The target is a SnoaL-like domain-containing protein from Rhodococcus.

Target sequence: MTSPTAAAAKNAETIRAFADGQNNIDRQAIEALLTEDATFYPGARDALFEGREAFLDALLGWLNNHEDGRFKILTEIYTDDEAVNEWRFVAKTKDGADVDTHGIDYFKLRDGKILSKSSFRKV

Starting minibinder sequence: MEVYNGENGLMILLKKGTPVLILVLNFLNLDEEEKEKVEEPNDELIEWLEENKDYLKGLSEEEQVEEVVEKIEELREEVDIDIEIFVIKKQSQ

In silico complex, binder last:
């Protein structure tokens, strides 16, 4: 019936590039996709990182605290200013423990860049 | 139906046909005391969803959304906090 809007298509490109950046632990690639005022809600109680640099430091710090980490995207939803990724993250901790988690990231976007990322974990 | 818990509230994912997500954003502007007040209603919603998953599975996508939103509205009246409810879905063809 209808194709996605140009805004939704642009947001899909941004979020897919973000997912690739996470899997490659590519700070510059991720940085290019964030607004200056991007905010990260990582899902831990009372944790909030405001601004692009704090966002990057928190996200990359968390990613680098794992070995062989990989997000597999299971479900994608894109609109003119929002996105949802259902994901599975498989990794090992640096102490060798297995990590296998299932969650959802909810994004708000502005002009094709990420304004906020909120993470939720499967109950 | 799957439920996800996070700092900003609950996400409910329906996977009947087109993926549909019901977003309950109730923590973005909440202070610590307000967050504590929504814990029990959130737990009640999670429990209700699990108890009713077979019933909900038998409904159409639109009916599932209506039932879940109605339940959230009922639980929201139990708290003196303005909680936003968003429904996000992938456009169908």
């Amino acid at each position: 019936m209808t194709s996605p809007t140009a805004a939704a298509a642009k947001n899909a490109e941004t979020i897919r590039a973000f997912a690739d950046g996470q899997n490659n632990i590519d700070r510059q690639a991720i940085e290019a996709l964030l607004t200056e005022d991007a905010t990260f809600y990582p899902g831990a109680r009372d944790a909030l990182f405001e601004g692009r640099e704090a966002f990057l430091d928190a996200l990359l710090g968390w990613l680098n605290n794992h070995e062989d980490g990989r997000f597999k995207i299971l479900t994608e939803i894109y609109t003119d200013d929002e996105a949802v990724n259902e994901w599975r993250f498989v990794a090992k901790t640096k102490d060798g423990a297995d990590v296998d988690t299932h969650g959802i990231d909810y994004f708000k976007l502005r002009d094709g860049k990420i304004l906020s990322k909120s993470s939720f974990r499967k109950v | 139906m799957e439920v996800y818990n996070g700092e900003n509230g609950l996400m409910i994912l329906l996977k009947k046909g087109t993926p549909v997500l019901i977003l309950v954003l109730n923590f973005l502007n909440l202070d610590e005391e307000e967050k504590e007040k929504v814990e029990e209603p959130n737990d009640e919603l999670i429990e209700w969803l699990e108890e009713n998953k077979d019933y909900l599975k038998g409904l159409s996508e639109e009916e599932q959304v209506e039932e879940v939103v109605e339940k959230i509205e009922e639980l929201r009246e139990e708290v003196d906090i303005d909680i936003e409810i968003f429904v996000i879905k992938k456009q169908s063809q």

All structures and binding effects described here were predicted by computer, not measured.

## Mutant 1

E2L and E32I were predicted to weaken binding greatly compared with the starting design, which remained the template. Binder E2 had formed a salt bridge with target K122, and binder E32 another with target R45. Hydrophobic side chains can make neither, but the mutant could not be placed reliably, so the cause was uncertain.

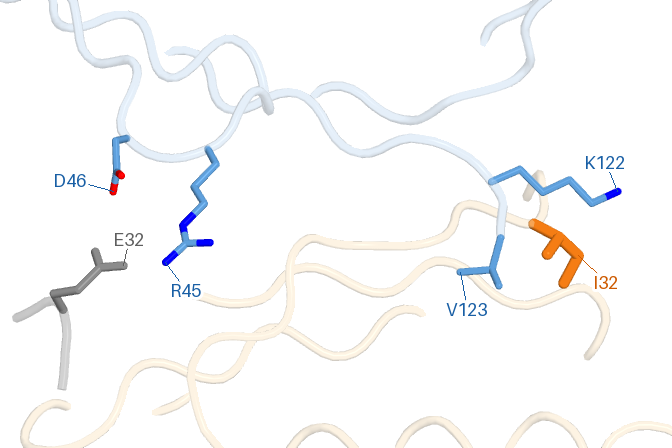
E32I laid onto the template's pose near target R45 and D46, with the old side chain gray, the new one orange and target residues blue. The close-ups each come from a single predicted structure, whose polar contacts are dashed; the text goes by what most predictions agree on, which may be fewer bonds.

## Mutant 2

Y4F, E7P, L28I and I88L left predicted affinity about the same, and the template was kept. Binder F4 lost tyrosine's hydrogen bonds to target E86 and H102 but still packed against H102–I104 and F120–K122, suggesting that the ring mattered more than its hydroxyl. Binder P7 retained only target G43, I28 grazed target Y41, and L88 traded target E82 and Y106 for I77.

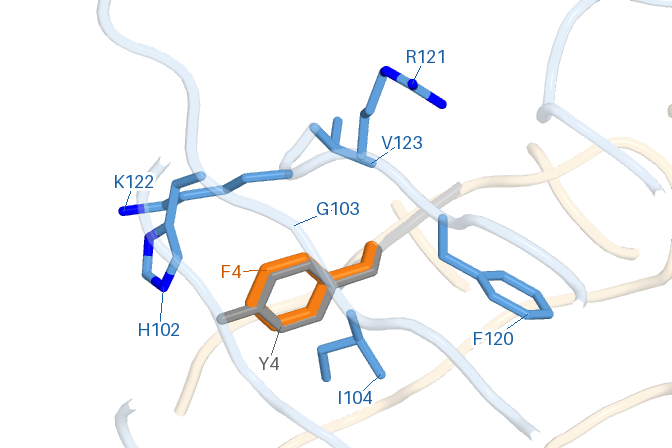
Y4F with target H102–I104 and F120–V123.

## Mutant 3

With Y4Q, N8Y, L23V and Q91L, predicted affinity fell sharply, and no dependable pose emerged. Glutamine removed the binder ring lying across two target strands, a plausible cause. However, binder N8's hydrogen bond to target S118 and binder L23's packing on target Y106 were also at stake.

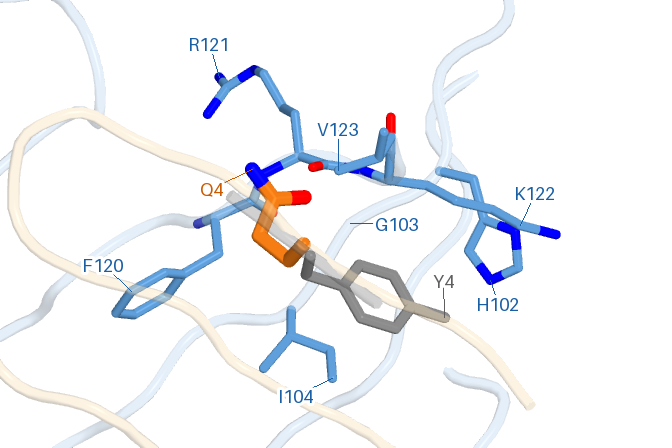
Y4Q laid onto the template's pose, with target H102–I104 and F120–V123.

## Mutant 4

Y4F and N5A, both in the binder's first strand, were predicted to strengthen binding, and this mutant became the template. Binder F4 preserved the ring packing, while A5 kept the backbone hydrogen bond to target R121, which needs no particular side chain. No contact was gained, so the interface did not explain the improvement or show which mutation produced it.

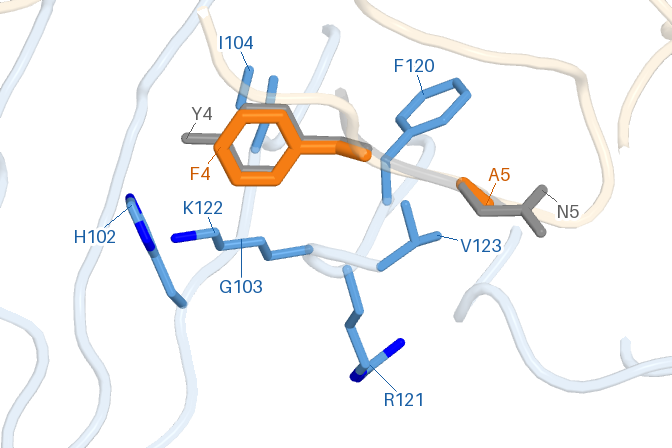
Y4F and N5A with target H102–I104 and F120–V123.

## Mutant 5

P19A, E32H and Q91R increased predicted affinity and were carried forward. Binder A19 gave up proline's packing on target T75, and R91 only brushed the target's N-terminus. H32 removed a negative charge from beside target D46. Elsewhere, binder K15 gained a hydrogen bond to target T75, and binder E39 a salt bridge with target R45. Less repulsion and these new polar contacts may both have helped.

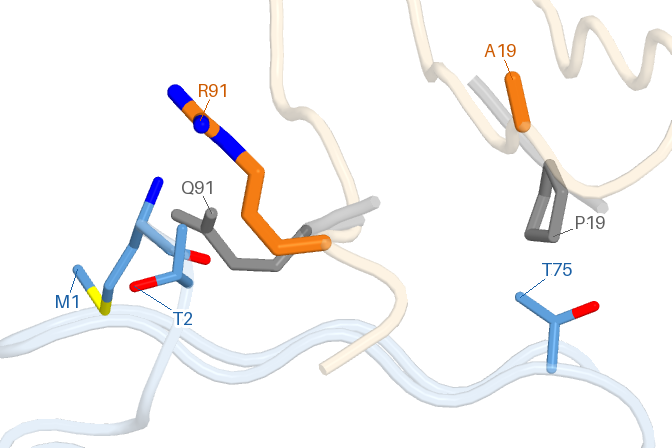
Q91R and P19A with target M1, T2 and T75.

## Mutant 6

G9F and K15D were predicted to weaken binding severely, leaving the binder's position unresolved. In the template, K15 bonded to target T75 and paired with target E86, which an aspartate would be expected to repel. Binder G9 lay just within reach of target F120, where a large ring may not have fitted.

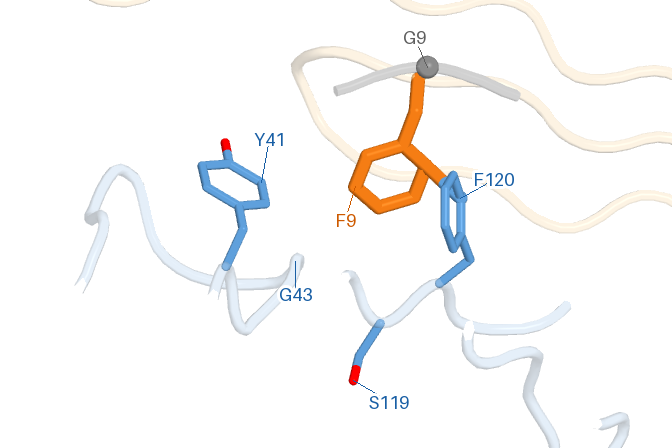
G9F with target Y41, G43, S119 and F120.

## Mutant 7

Predicted affinity was essentially unchanged by K90G and R91Q, and neither was retained. Binder G90 lost most of lysine's packing on target I77, while position 91 exchanged a glancing contact with target M1 for one with E76. This end of the binder apparently contributed little.

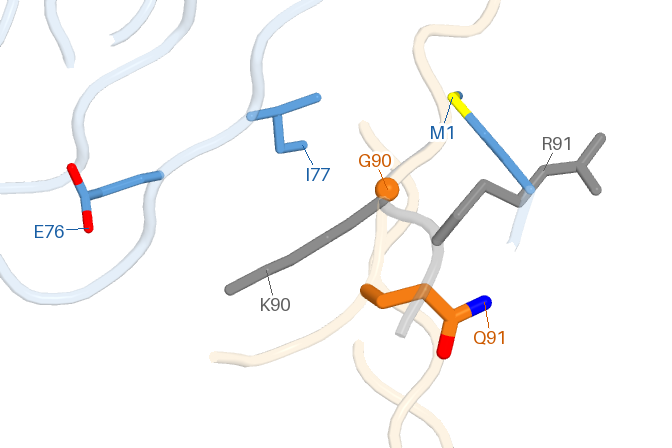
K90G and R91Q with target M1, E76 and I77.

## Mutant 8

E2K, A5L, E7D and I46Y decreased predicted affinity. Binder K2 formed a salt bridge with target E86 in place of the one with K122. Binder L5 added packing on target V123, Y46 kept its contact there, and D7 hydrogen-bonded to the target backbone at A44–D46. Against these gains, binder N8, M11 and K15 lost contacts with target Y41, F120 and T75, respectively, which may have mattered more.

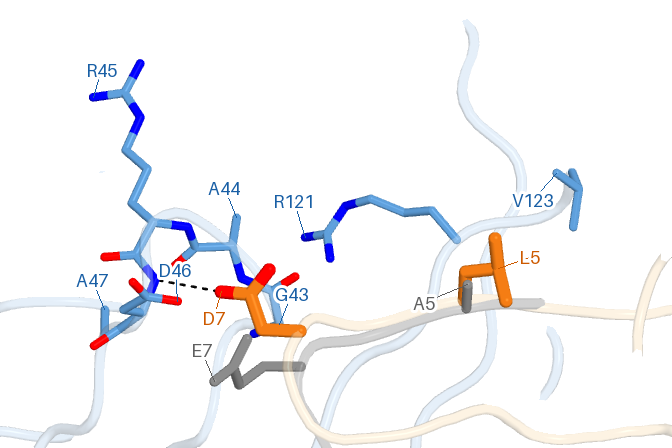
E7D and A5L with target G43–A47, R121 and V123.

## Mutant 9

E7N, L10K, K15L and K89F caused a large drop in predicted affinity. Binder N7 added hydrogen bonds to the target's G43–A44 backbone, K10 packed on target F120, and F89 remained peripheral. Leucine at binder position 15, however, could not replace lysine's polar bonds to target T75 and E86, and binder M11 lost target I104 and Y106. Either loss could have outweighed the additions.

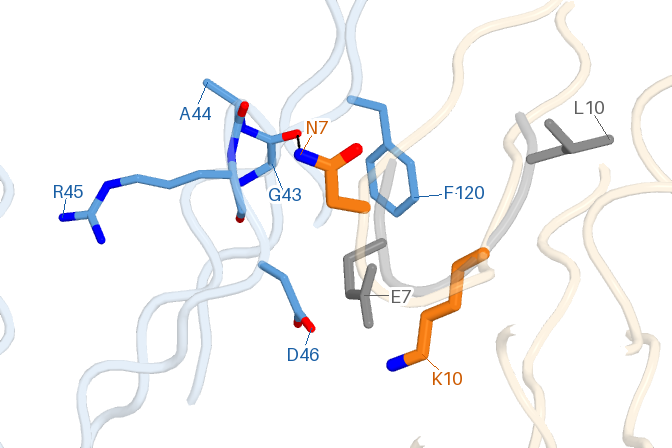
E7N and L10K with target G43–D46 and F120.

## Mutant 10

N8I, L10E, M11F and K90R were predicted to weaken binding substantially. Binder I8 extended its packing to target S118 and F120, and F11 reached target V84, while contacts at positions 10 and 90 were unchanged. Yet binder E7 lost its backbone bond to target G43, and K15 its bond to target T75. The added bulk may have pushed these polar partners apart.

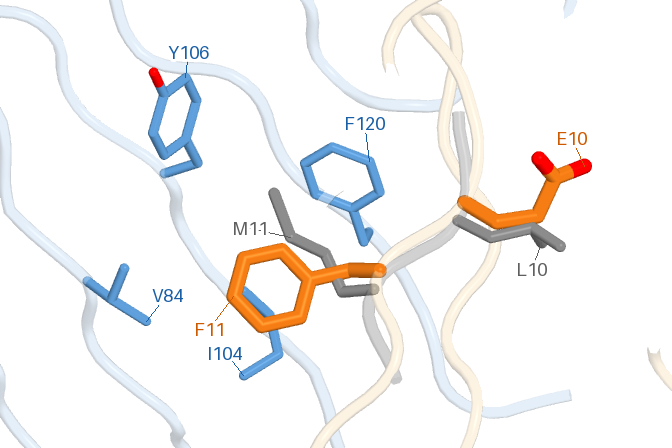
M11F and L10E with target V84, I104, Y106 and F120.

## Mutant 11

For F4Y, N8S, L10A and L28R, predicted affinity was far lower, and the complex could not be modelled with confidence. Tyrosine had been accommodated at binder position 4 originally, so suspicion fell more on the other mutations. Binder N8 and L28 had both rested against target Y41, and a shorter serine and a charged arginine may have disrupted that patch.

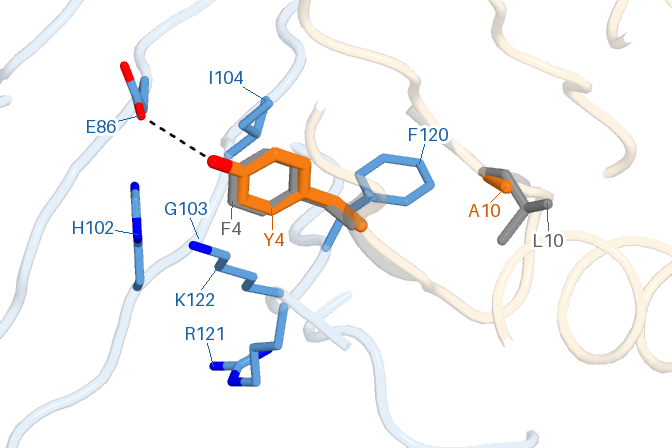
F4Y and L10A with target E86, H102–I104 and F120–K122.

## Mutant 12

M11I, I22V, V24L and E50K were predicted to strengthen binding, giving a new template. Binder I11 held target I104 and F120 but released Y106, and V22 held target I77 but released V84. Binder L24 reached target Y106 and F120, where valine had made no lasting contact, and K50 just touched target V123. Redistributing aliphatic bulk probably improved the fit to this hydrophobic face, though no mutation was tested alone.

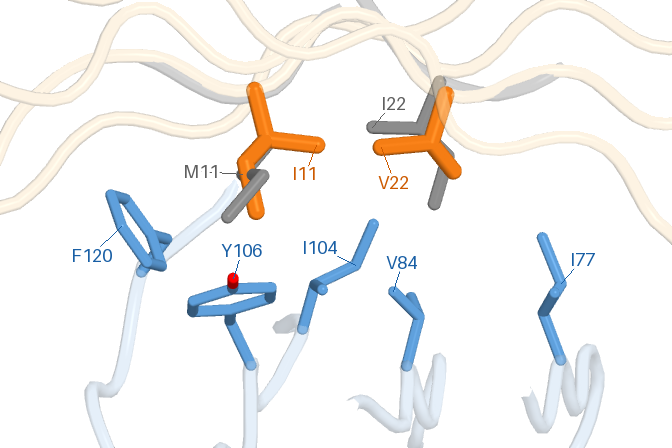
M11I and I22V with target I77, V84, I104, Y106 and F120.

## Mutant 13

V3I and G6N lowered predicted affinity markedly. Binder I3 kept valine's backbone bond and packing with target V123. Binder N6 packed on target G43 and F120 and bonded to the S119 backbone, where glycine had made only light contact. Meanwhile, binder K15 lost both target T75 and E86, and L24 lost target Y106, suggesting that the extra bulk displaced the binder.

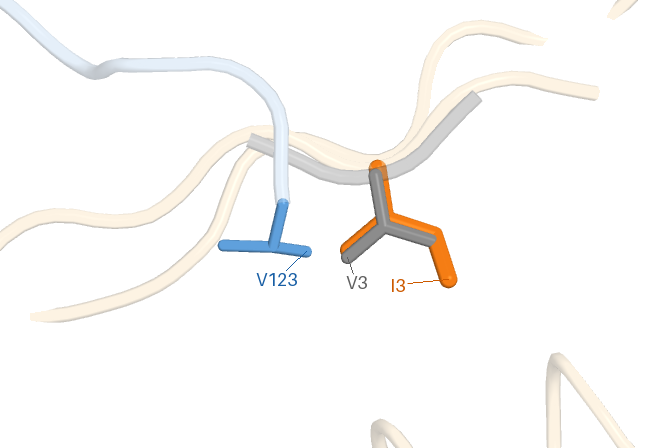
V3I with target V123.

## Mutant 14

V3K, F4W, L24F and Q93N were predicted to weaken binding greatly, and no trustworthy pose was obtained. Binder V3 had packed on target V123, F4 across two target strands, and L24 on target Y106 and F120, whereas Q93 was marginal. Larger rings or the new charge may have spoiled these close fits.

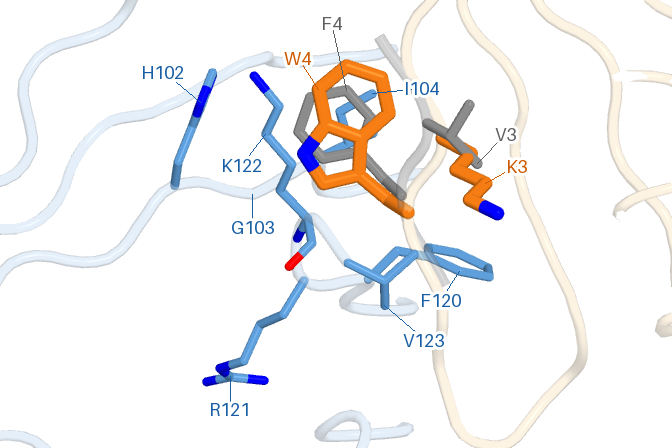
F4W and V3K with target H102–I104 and F120–V123.

## Mutant 15

Combining G6N with E84K produced a steep decrease in predicted affinity. Binder position 84 had no stable target contact before or after. Binder N6 again engaged target G43, S119 and F120, while nearby N8 lost target Y41. This pointed toward asparagine being a poor substitute for glycine, although an indirect effect of the charge reversal remained possible.

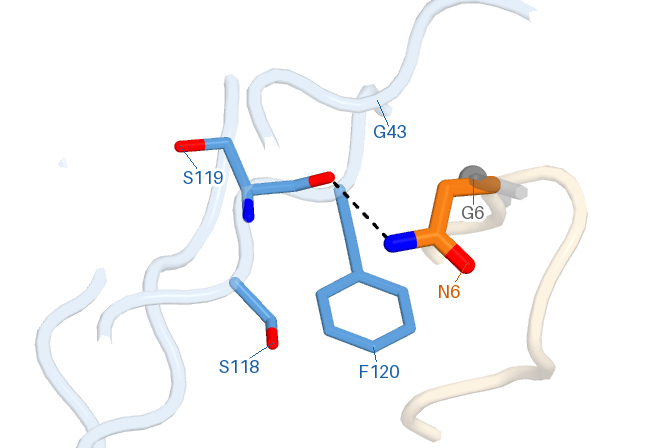
G6N with target G43 and S118–F120.

## Mutant 16

G6N with I88K was predicted to bind much more weakly than the template. Binder N6 made the same contacts, and L24 lost target F120. Binder K88 left target V84 and Y106 to pack on I77 and bond to the E76 backbone. A charged side chain plausibly suited that hydrophobic patch less well than isoleucine.

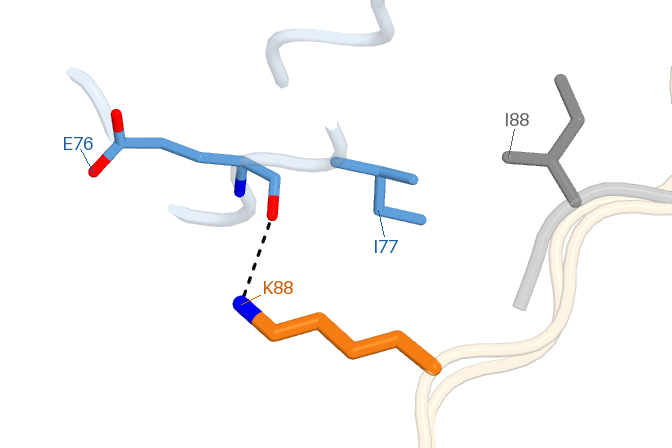
I88K with target E76 and I77, the earlier binder laid onto the new pose.

## Mutant 17

G6N and R91E decreased predicted affinity. Binder N6 now touched target Y41 as well, while E91 brought a negative charge near target D80, a possible source of repulsion. Every mutant containing G6N had lost ground despite its extra contacts, suggesting that this site needed glycine's small size or backbone freedom.

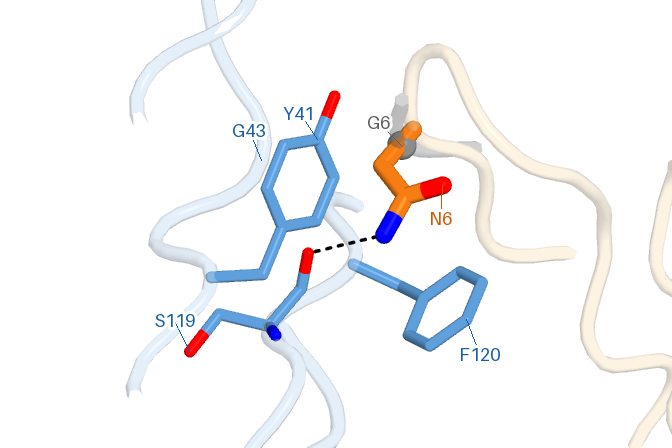
G6N with target Y41, G43, S119 and F120.

## Mutant 18

K15M and I88M were predicted to weaken binding considerably. Methionine resembles lysine in length but lacks its charged amine, and binder M15 lost both target T75 and E86. Binder M88 moved from target V84 and Y106 to I77. Leucine had also settled on I77 in mutant 2 without a net penalty, making the loss of K15 the likelier cause.

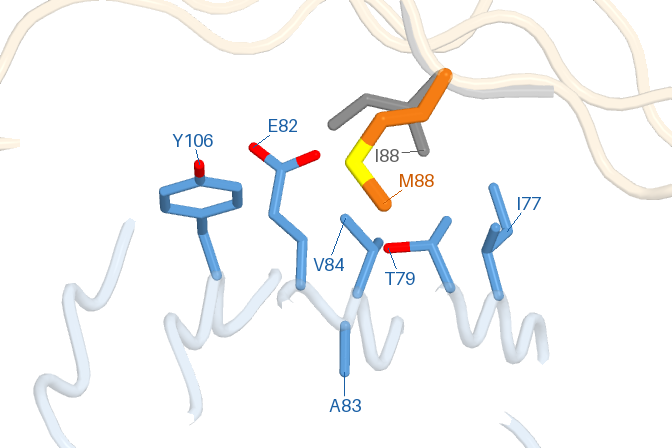
I88M with target I77, T79, E82–V84 and Y106.

## Mutant 19

With F4N, A5I and L28V, predicted affinity decreased sharply, and the pose was too uncertain to interpret. Binder position 5 had bonded to target R121 through its backbone, and L28 had packed on target Y41. As with glutamine, a polar side chain at binder position 4 probably could not replace the ring's broad contact.

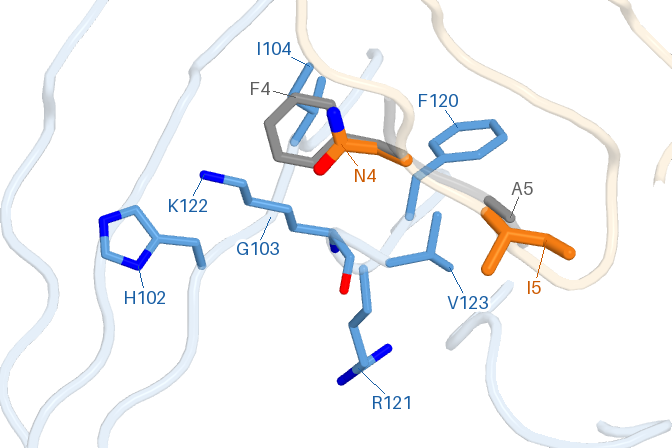
F4N and A5I with target H102–I104 and F120–V123.

## What the target wants

The best design was mutant 12, with far higher predicted affinity than the start and a confidently modelled interface. It carried Y4F, N5A, M11I, P19A, I22V, V24L, E32H, E50K and Q91R.

Final sequence: MEVFAGENGLIILLKKGTAVLVLLLNFLNLDHEEKEKVEEPNDELIEWLKENKDYLKGLSEEEQVEEVVEKIEELREEVDIDIEIFVIKKRSQ

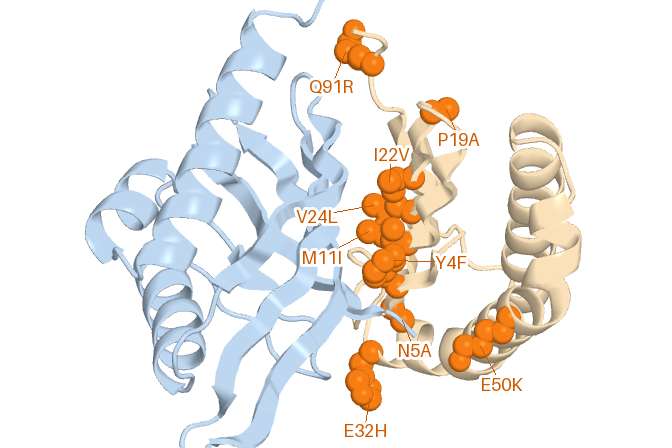
The final complex, with the target pale blue, the binder pale orange and side chains that differ from the start as orange spheres.

The predictions favored a binder strand pairing with target R121 and V123 through the backbone at positions 5 and 3, with phenylalanine or tyrosine at position 4 lying across target H102–I104 and F120–K122. They also favored aliphatic side chains at binder positions 11, 13, 22, 24 and 88, covering target I77, V84, I104, Y106 and F120. Binder N8 and L28 covered target Y41. Around this core, binder K15 paired with target E86 and T75, E2 with target K122, and E39 with target R45.

Because mutations always came in groups, the cautions are inferences. The predictions argued against replacing binder K15 or G6, putting a polar amide at position 4, and crowding the core with larger rings. Extra contacts alone did not reliably raise predicted affinity, particularly when existing ones were lost.